Redesigning a nanobody against ribosomal protein mL53

The starting design is a 112-residue nanobody set against large ribosomal subunit protein mL53 from Saccharomycetales yeasts, with framework and CDR loops sharing the interface.

Target sequence: MITKYFTSAIVRMPPAGHAAKLARVFLAQIPPRQRTDIDVQFKLLNPTETAVPEIKVKFKDGTLLDVDPLTTSTREMVETFDRHSRKLQVEDALKE

Starting nanobody: EVQLVESGGGLVQAGGSLRLSCVASGISIGGHMLAWYRQPPGNERDWVATILDGWIFYADSVKGRFTVSRDNAKNTLYLQMNSLEPEDTATYYCWDFESAIWGQGTLVTVSS

Computed backbone of the complex, before any changes:
């Protein structure tokens, strides 16, 4: 997962299930050297809480993207965020 | 076989400190995602803190007052609680995501 262009993320994680596993993978794929550069707002939902799980990323260009943690596969999540990161990477390469 | 056992709870006055321990047996907790929850009397379990790899997160109500840590050699998760308030009165539970088990809880009572 390309995280160079993330500025912040919102992670609302349930205690178990697919969305919990996806949120763990999301956090694990942020390199240690970038963890101080990305403002991760984390909440672990209570076992009985009805709040919807959330993974949302804000990019350096101000773009907000999210995935539905209940239904999104790991591959789909990575592709969703990498598509925008690759766009920004190309734009950086064209700068003078 | 696999157990989490919380300890270190007790009665403390407001402004005081306590350190909770959660000792795991039957598993190694190294690399596990671990959390503290608390259940105030008559209420549901609320999330307190999470540790995963190099990530540490806190609920807003405890930020700056509580510190989570682990000692993999002792197979133990800790919660250092400072500047305790009566609202912190609860049974505190540890949670291991990999094994999906709870501890039995340790009661913390904060008096005014």
């Amino acid at each position: 997962m390309i995280t160079k262009y993330f500025t912040s993320a919102i992670v609302r994680m349930p205690p178990a299930g697919h969305a919990a596993k996806l949120a763990r993978v999301f956090l694990a794929q942020i390199p240690p050297r970038q963890r101080t550069d990305i403002d991760v707002q984390f909440k672990l939902l209570n076992p009985t809480e009805t709040a919807v799980p959330e993974i949302k990323v804000k990019f350096k260009d101000g773009t907000l993207l999210d995935v539905d943690p209940l239904t999104t596969s790991t591959r789909e999540m990575v592709e969703t965020f990498d598509r925008h990161s690759r766009k920004l990477q190309v734009e950086d390469a064209l700068k003078e | 076989e696999v157990q989490l056992v919380e300890s270190g709870g007790g009665l403390v006055q407001a402004g005081g400190s306590l350190r909770l321990s959660c000792v795991a047996s039957g598993i190694s907790i190294g690399g596990h995602m671990l959390a503290w929850y608390r259940q105030p009397p008559g209420n549901e379990r609320d999330w307190v803190a999470t540790i995963l790899d190099g990530w540490i997160f806190y609920a807003d109500s405890v930020k700056g007052r509580f510190t989570v840590s682990r000692d993999n050699a002792k197979n133990t998760l800790y919660l250092q609680m400072n500047s305790l308030e009566p609202e912190d009165t609860a049974t505190y539970y540890c949670w291991d995501f990999e094994s999906a088990i709870w501890g039995q809880g340790t009661l913390v009572t904060v008096s005014s």

Residues are numbered sequentially along each chain, not by an antibody scheme. The structures and binding outcomes described here all come from computation, and none has been measured.

The binder's framework residues Y37, E44 to W47 and W102 lie along the target's strand and loop from F42 to T48. CDR2 covers a nonpolar patch formed by target L27, V40 and F42, while CDR1 and CDR3 meet target M13, P15 and R24. Each trial makes replacements in the binder and is compared with the baseline, the best design so far.

Trial 1 combines A35->I in CDR1 with E98->P in CDR3. The alanine grazes target L44, and the glutamate forms a salt bridge with target R24. The pair is expected to hurt. Isoleucine packs against L44, but proline finds no steady partner, and binder Y37 and D46 lose contacts with the target's L45 to P47 loop. Either replacement could be responsible.

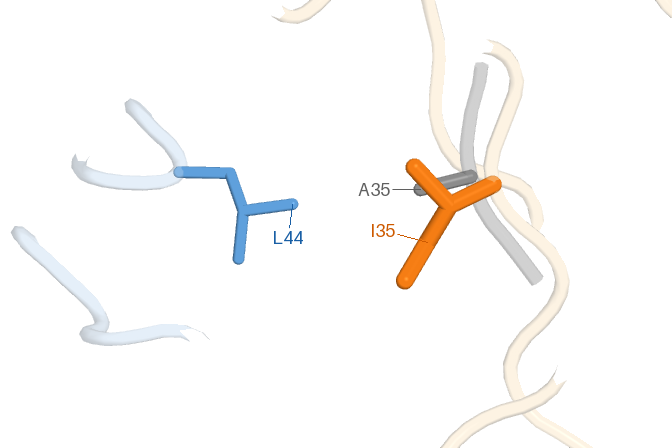
A35->I beside target L44, with the old side chain in gray, the new one in orange and target residues in blue. Only one of the repeated predictions is pictured each time, with dashes for its possible hydrogen bonds; the text counts only contacts that most of the models share.

Trial 2 makes T50->L and F57->Y in CDR2. T50 rests on target F42, and F57 lies across target L27, V40 and F42. The predicted effect is strongly negative. Leucine adds target L44, but tyrosine keeps only F42. Its hydroxyl may suit this nonpolar patch poorly, although the pair cannot establish that.

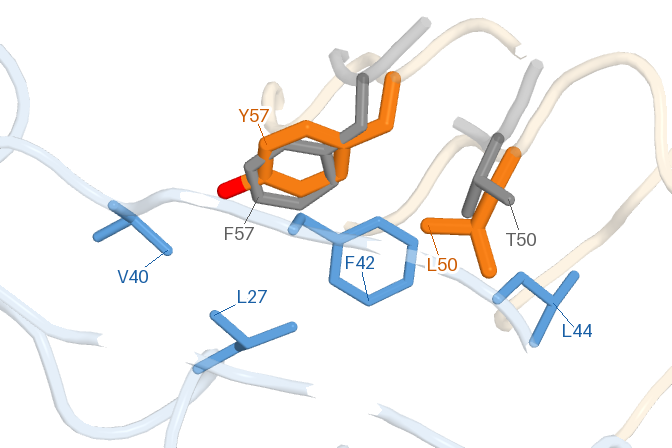
T50->L and F57->Y with target L27, V40, F42 and L44.

Trial 3 pairs F57->Y with M33->L in CDR1, where methionine touches target M13, R24 and F42. This design comes out behind in the prediction. The shorter leucine misses F42, tyrosine misses L27, and binder W55 loses its hydrogen bond to the L27 backbone. Both replacements may loosen the packing.

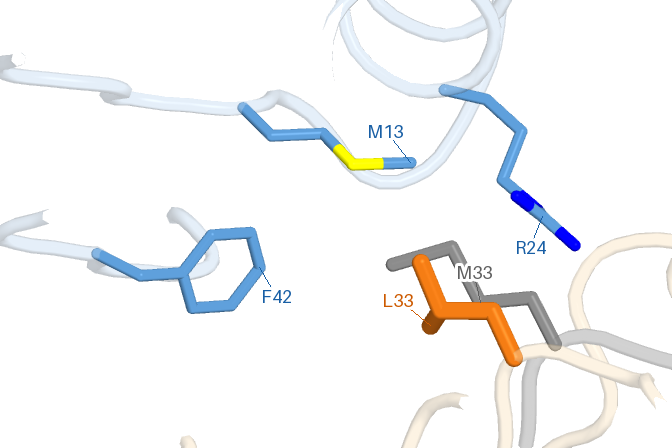
M33->L with target M13, R24 and F42.

Trial 4 makes L52->F in CDR2, where leucine sits against R24 and L27 on a target helix. The replacement is predicted to strengthen binding. Phenylalanine keeps both contacts and reaches target A28, so the broader ring probably covers more of the helix face. F52 enters the baseline.

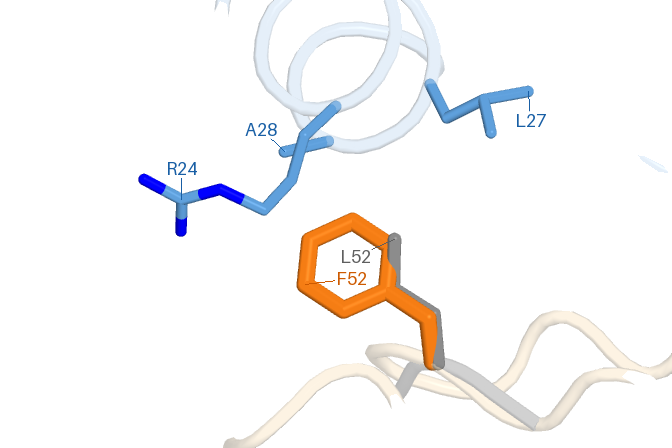
L52->F with target R24, L27 and A28.

Trial 5 tests D53->N in CDR2. The aspartate holds target R35 through a salt bridge and a backbone hydrogen bond. Predicted binding is essentially unchanged, and D53 stays. Asparagine keeps only the hydrogen bond, suggesting that the charge pair adds little.

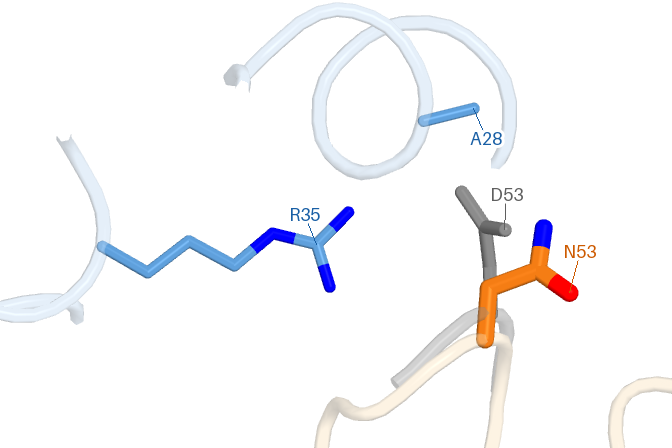
D53->N near target A28 and R35.

Trial 6 combines F52->D with W55->Y. F52 covers target R24, L27 and A28, while W55, also in CDR2, touches target L27, I30, R35 and V40 and hydrogen bonds to the L27 backbone. The pair is predicted to diminish binding sharply. Aspartate trades the ring's packing for a salt bridge with R24. Tyrosine keeps the hydrogen bond but misses I30 and V40, and binder D53 loses its salt bridge. One new charge pair apparently cannot repay these losses.

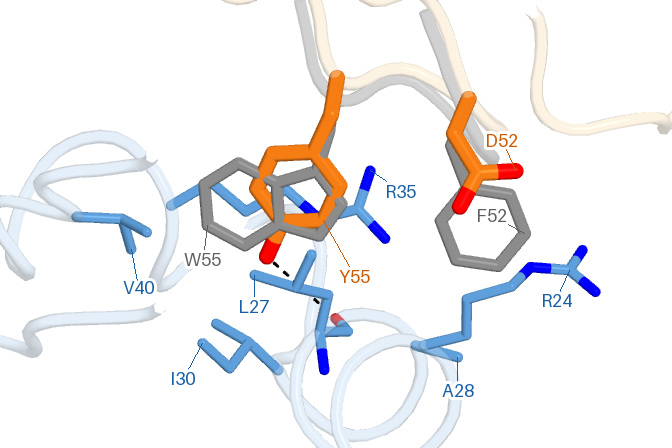
F52->D and W55->Y with target R24, L27, A28, I30, R35 and V40.

Trial 7 makes F57->Y alone, at the ring spanning target L27, V40 and F42. It is expected to hurt severely. Tyrosine retains V40 and F42 but loses L27. Since only a hydroxyl has been added, the likely cause is a polar group that the patch can neither accommodate nor pair with.

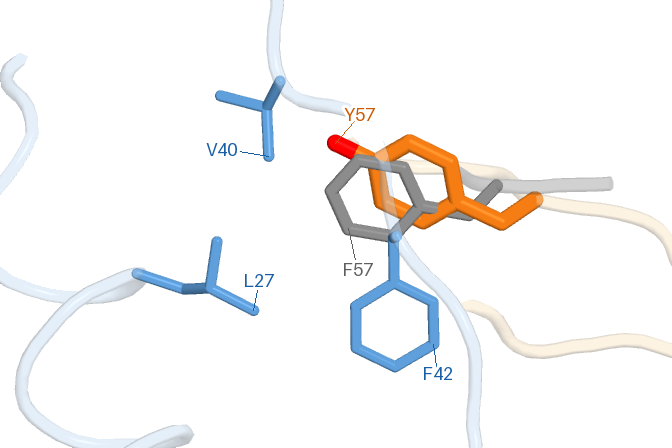
F57->Y with target L27, V40 and F42.

Trial 8 joins D53->N and F57->Y, changing the partner of target R35 and the ring over the nonpolar patch. The design comes out far behind in the prediction. Asparagine only brushes R35, although binder G54 gains a backbone hydrogen bond to it, and tyrosine again misses target L27. The single replacements point to tyrosine as the main cause.

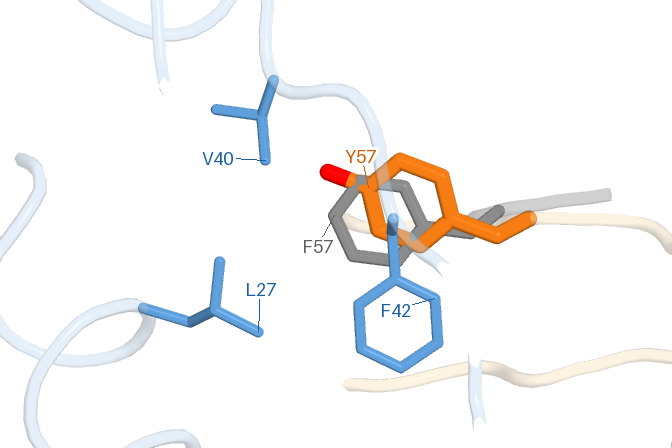
F57->Y, one of this trial's two replacements, with target L27, V40 and F42.

Trial 9 tries F57->L at the same contact with target L27, V40 and F42. This is predicted to weaken binding. Leucine reaches only F42, and binder F52 slips off target A28, despite a new backbone hydrogen bond from binder G31 to target R24. Being nonpolar seems insufficient without the ring's reach.

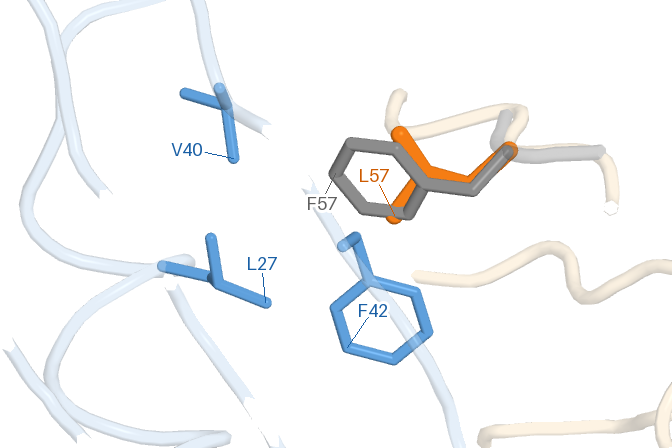
F57->L with target L27, V40 and F42.

Trial 10 makes A35->F and F97->A. A35 lightly touches target L44, and F97 in CDR3 spreads over target M13, P15, A20, K21 and R24. The predicted effect is negative. The new ring packs on L44, while the new alanine merely grazes R24. Binder Y37 and R45 lose contacts with the target's L45 to P47 loop. Y37 also lost its hold in trial 1, so bulk at binder position 35 may disturb the framework, though neither trial isolates this.

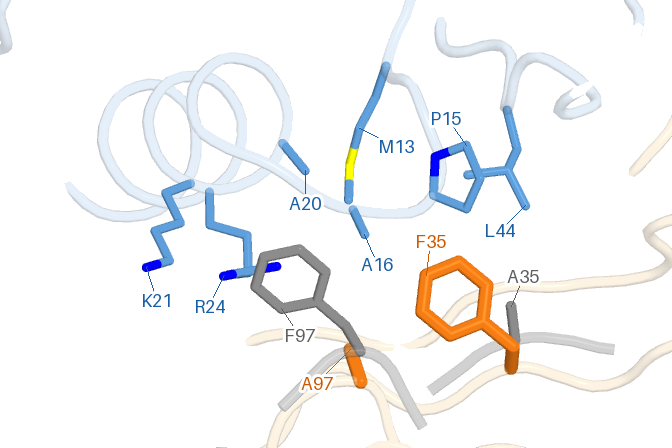
A35->F and F97->A with target M13, P15, A20, K21, R24 and L44.

Trial 11 makes I56->L at a CDR2 position with no steady target contact. The predicted effect is neutral, and I56 stays. Leucine finds no partner either, which probably explains the tolerance.

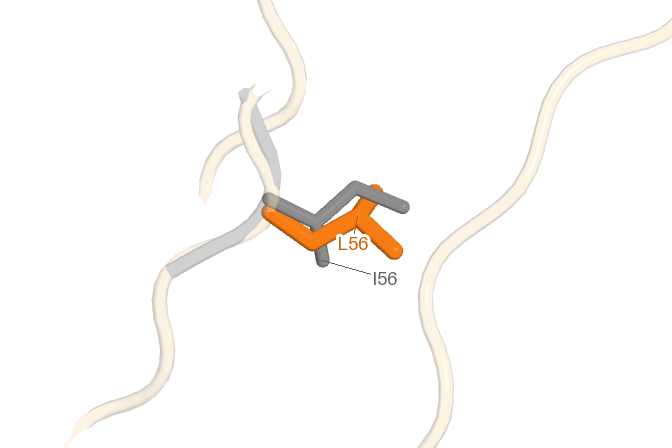
I56->L, with no target residue close enough to be drawn.

Trial 12 combines E98->Q and A100->E in CDR3. E98 forms a salt bridge with target R24, and A100 has no lasting contact. The pair is predicted to boost binding and joins the baseline. Q98 only brushes R24, E100 lightly touches target A16 and G17, and binder F97 shifts from target A20 to L44. These contacts do not clearly explain the gain, and neither replacement can be credited alone.

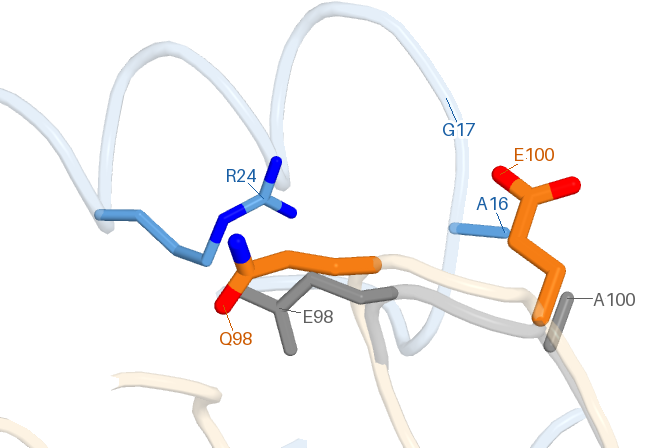
E98->Q and A100->E with target A16, G17 and R24.

Trial 13 makes F97->V, where the ring now touches target M13, P15, R24 and L44. The replacement is expected to help, and V97 enters the baseline. Valine only skims those residues and A20, and binder M33 loses target F42. However, binder Q98 now packs on R24, and E100 on A16. Removing the ring may let CDR3 settle closer to the target.

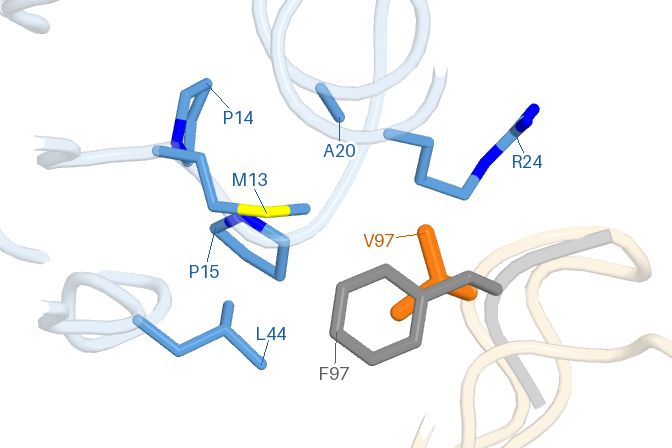
F97->V with target M13, P15, A20, R24 and L44.

Trial 14 tests S28->N in CDR1, where serine makes no steady target contact. The design comes out level in the prediction, so S28 remains. Asparagine also stays clear of the target and presumably has little to affect.

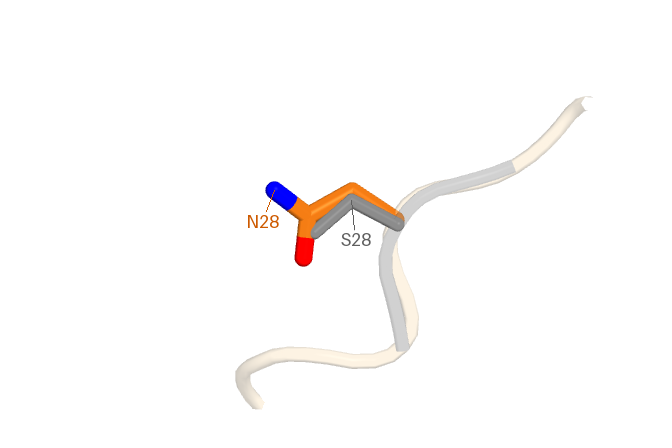
S28->N, with no target residue near enough to show.

Trial 15 makes F57->G, removing the side chain that lies on target L27, V40 and F42. It is predicted to diminish binding. Glycine scarcely meets F42. Binder T50 and W55 pick up target L44 and F42 respectively, but binder W47 loses F42 and R45 loses its hydrogen bond to target N46. The neighbors apparently cannot make up for the missing ring.

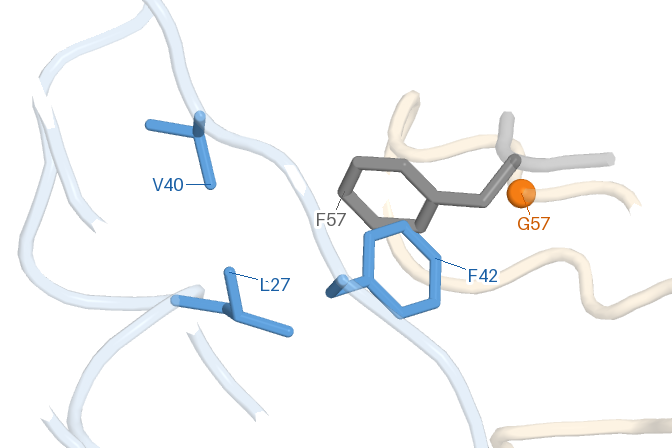
F57->G with target L27, V40 and F42.

Trial 16 makes V97->E, where valine lightly contacts target M13, P15, A20, R24 and L44. Predicted binding stays about the same, and V97 is retained. Glutamate packs on M13 and R24 and forms a salt bridge with R24. Binder W95 and E100 also gain contacts, while Q98 loses R24. Burying a charge has a cost, which may offset the gains.

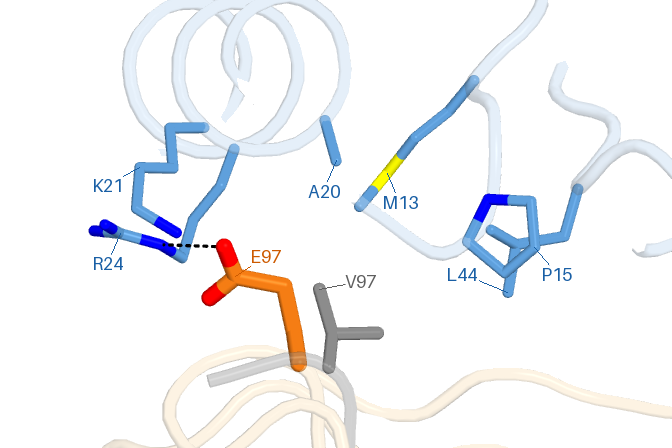
V97->E with target M13, P15, A20, K21, R24 and L44.

Trial 17 makes A35->N at the light contact with target L44. It is expected to make little difference, and A35 stays. Asparagine packs on L44 and binder M33 regains target F42, while binder E100 loses target A16. A modest polar side chain seems to fit here without net benefit.

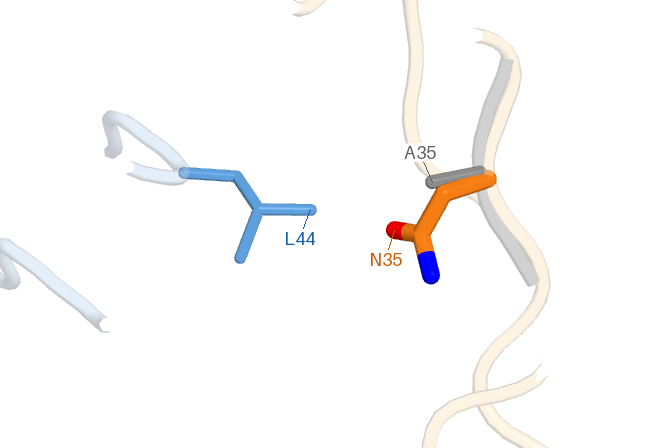
A35->N beside target L44.

The best design is the one from trial 13, carrying L52->F, F97->V, E98->Q and A100->E. It comes out far ahead of the start in the prediction, and its interface is modelled with confidence.

Final nanobody: EVQLVESGGGLVQAGGSLRLSCVASGISIGGHMLAWYRQPPGNERDWVATIFDGWIFYADSVKGRFTVSRDNAKNTLYLQMNSLEPEDTATYYCWDVQSEIWGQGTLVTVSS

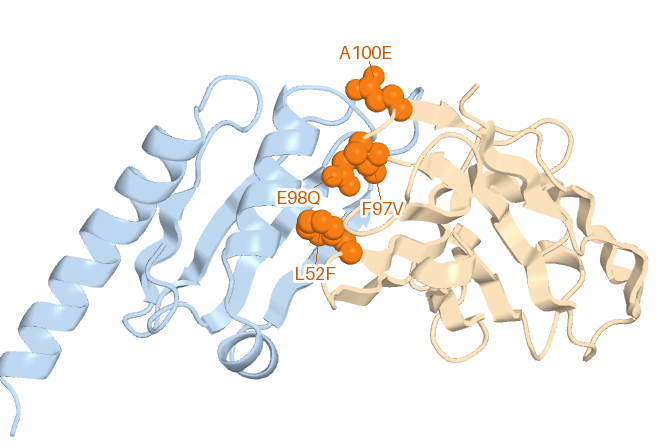
The whole final complex, with the target in pale blue, the binder in pale orange and side chains that differ from the start as orange spheres.

Against this target, the predictions favor aromatic coverage of the surface around target L27, A28, V40 and F42. Phenylalanine suits binder position 52 and is the best residue tried at 57, where leucine and glycine fall short and tyrosine is especially costly. W55 is worth keeping for its packing and backbone hydrogen bond, although it was never changed alone. The binder framework, notably Y37, E44 to W47 and W102, supplies packing and hydrogen bonds along target F42 to T48, and bulky residues at binder position 35 are best treated with caution.

In CDR3, the predictions favor valine over phenylalanine at 97, with glutamate about as good, alongside the Q98 and E100 pair. Binder positions 28 and 56 tolerate the conservative replacements tried. Salt bridges to target R24 and R35 appear dispensable, and nonpolar packing should not be given up to make one.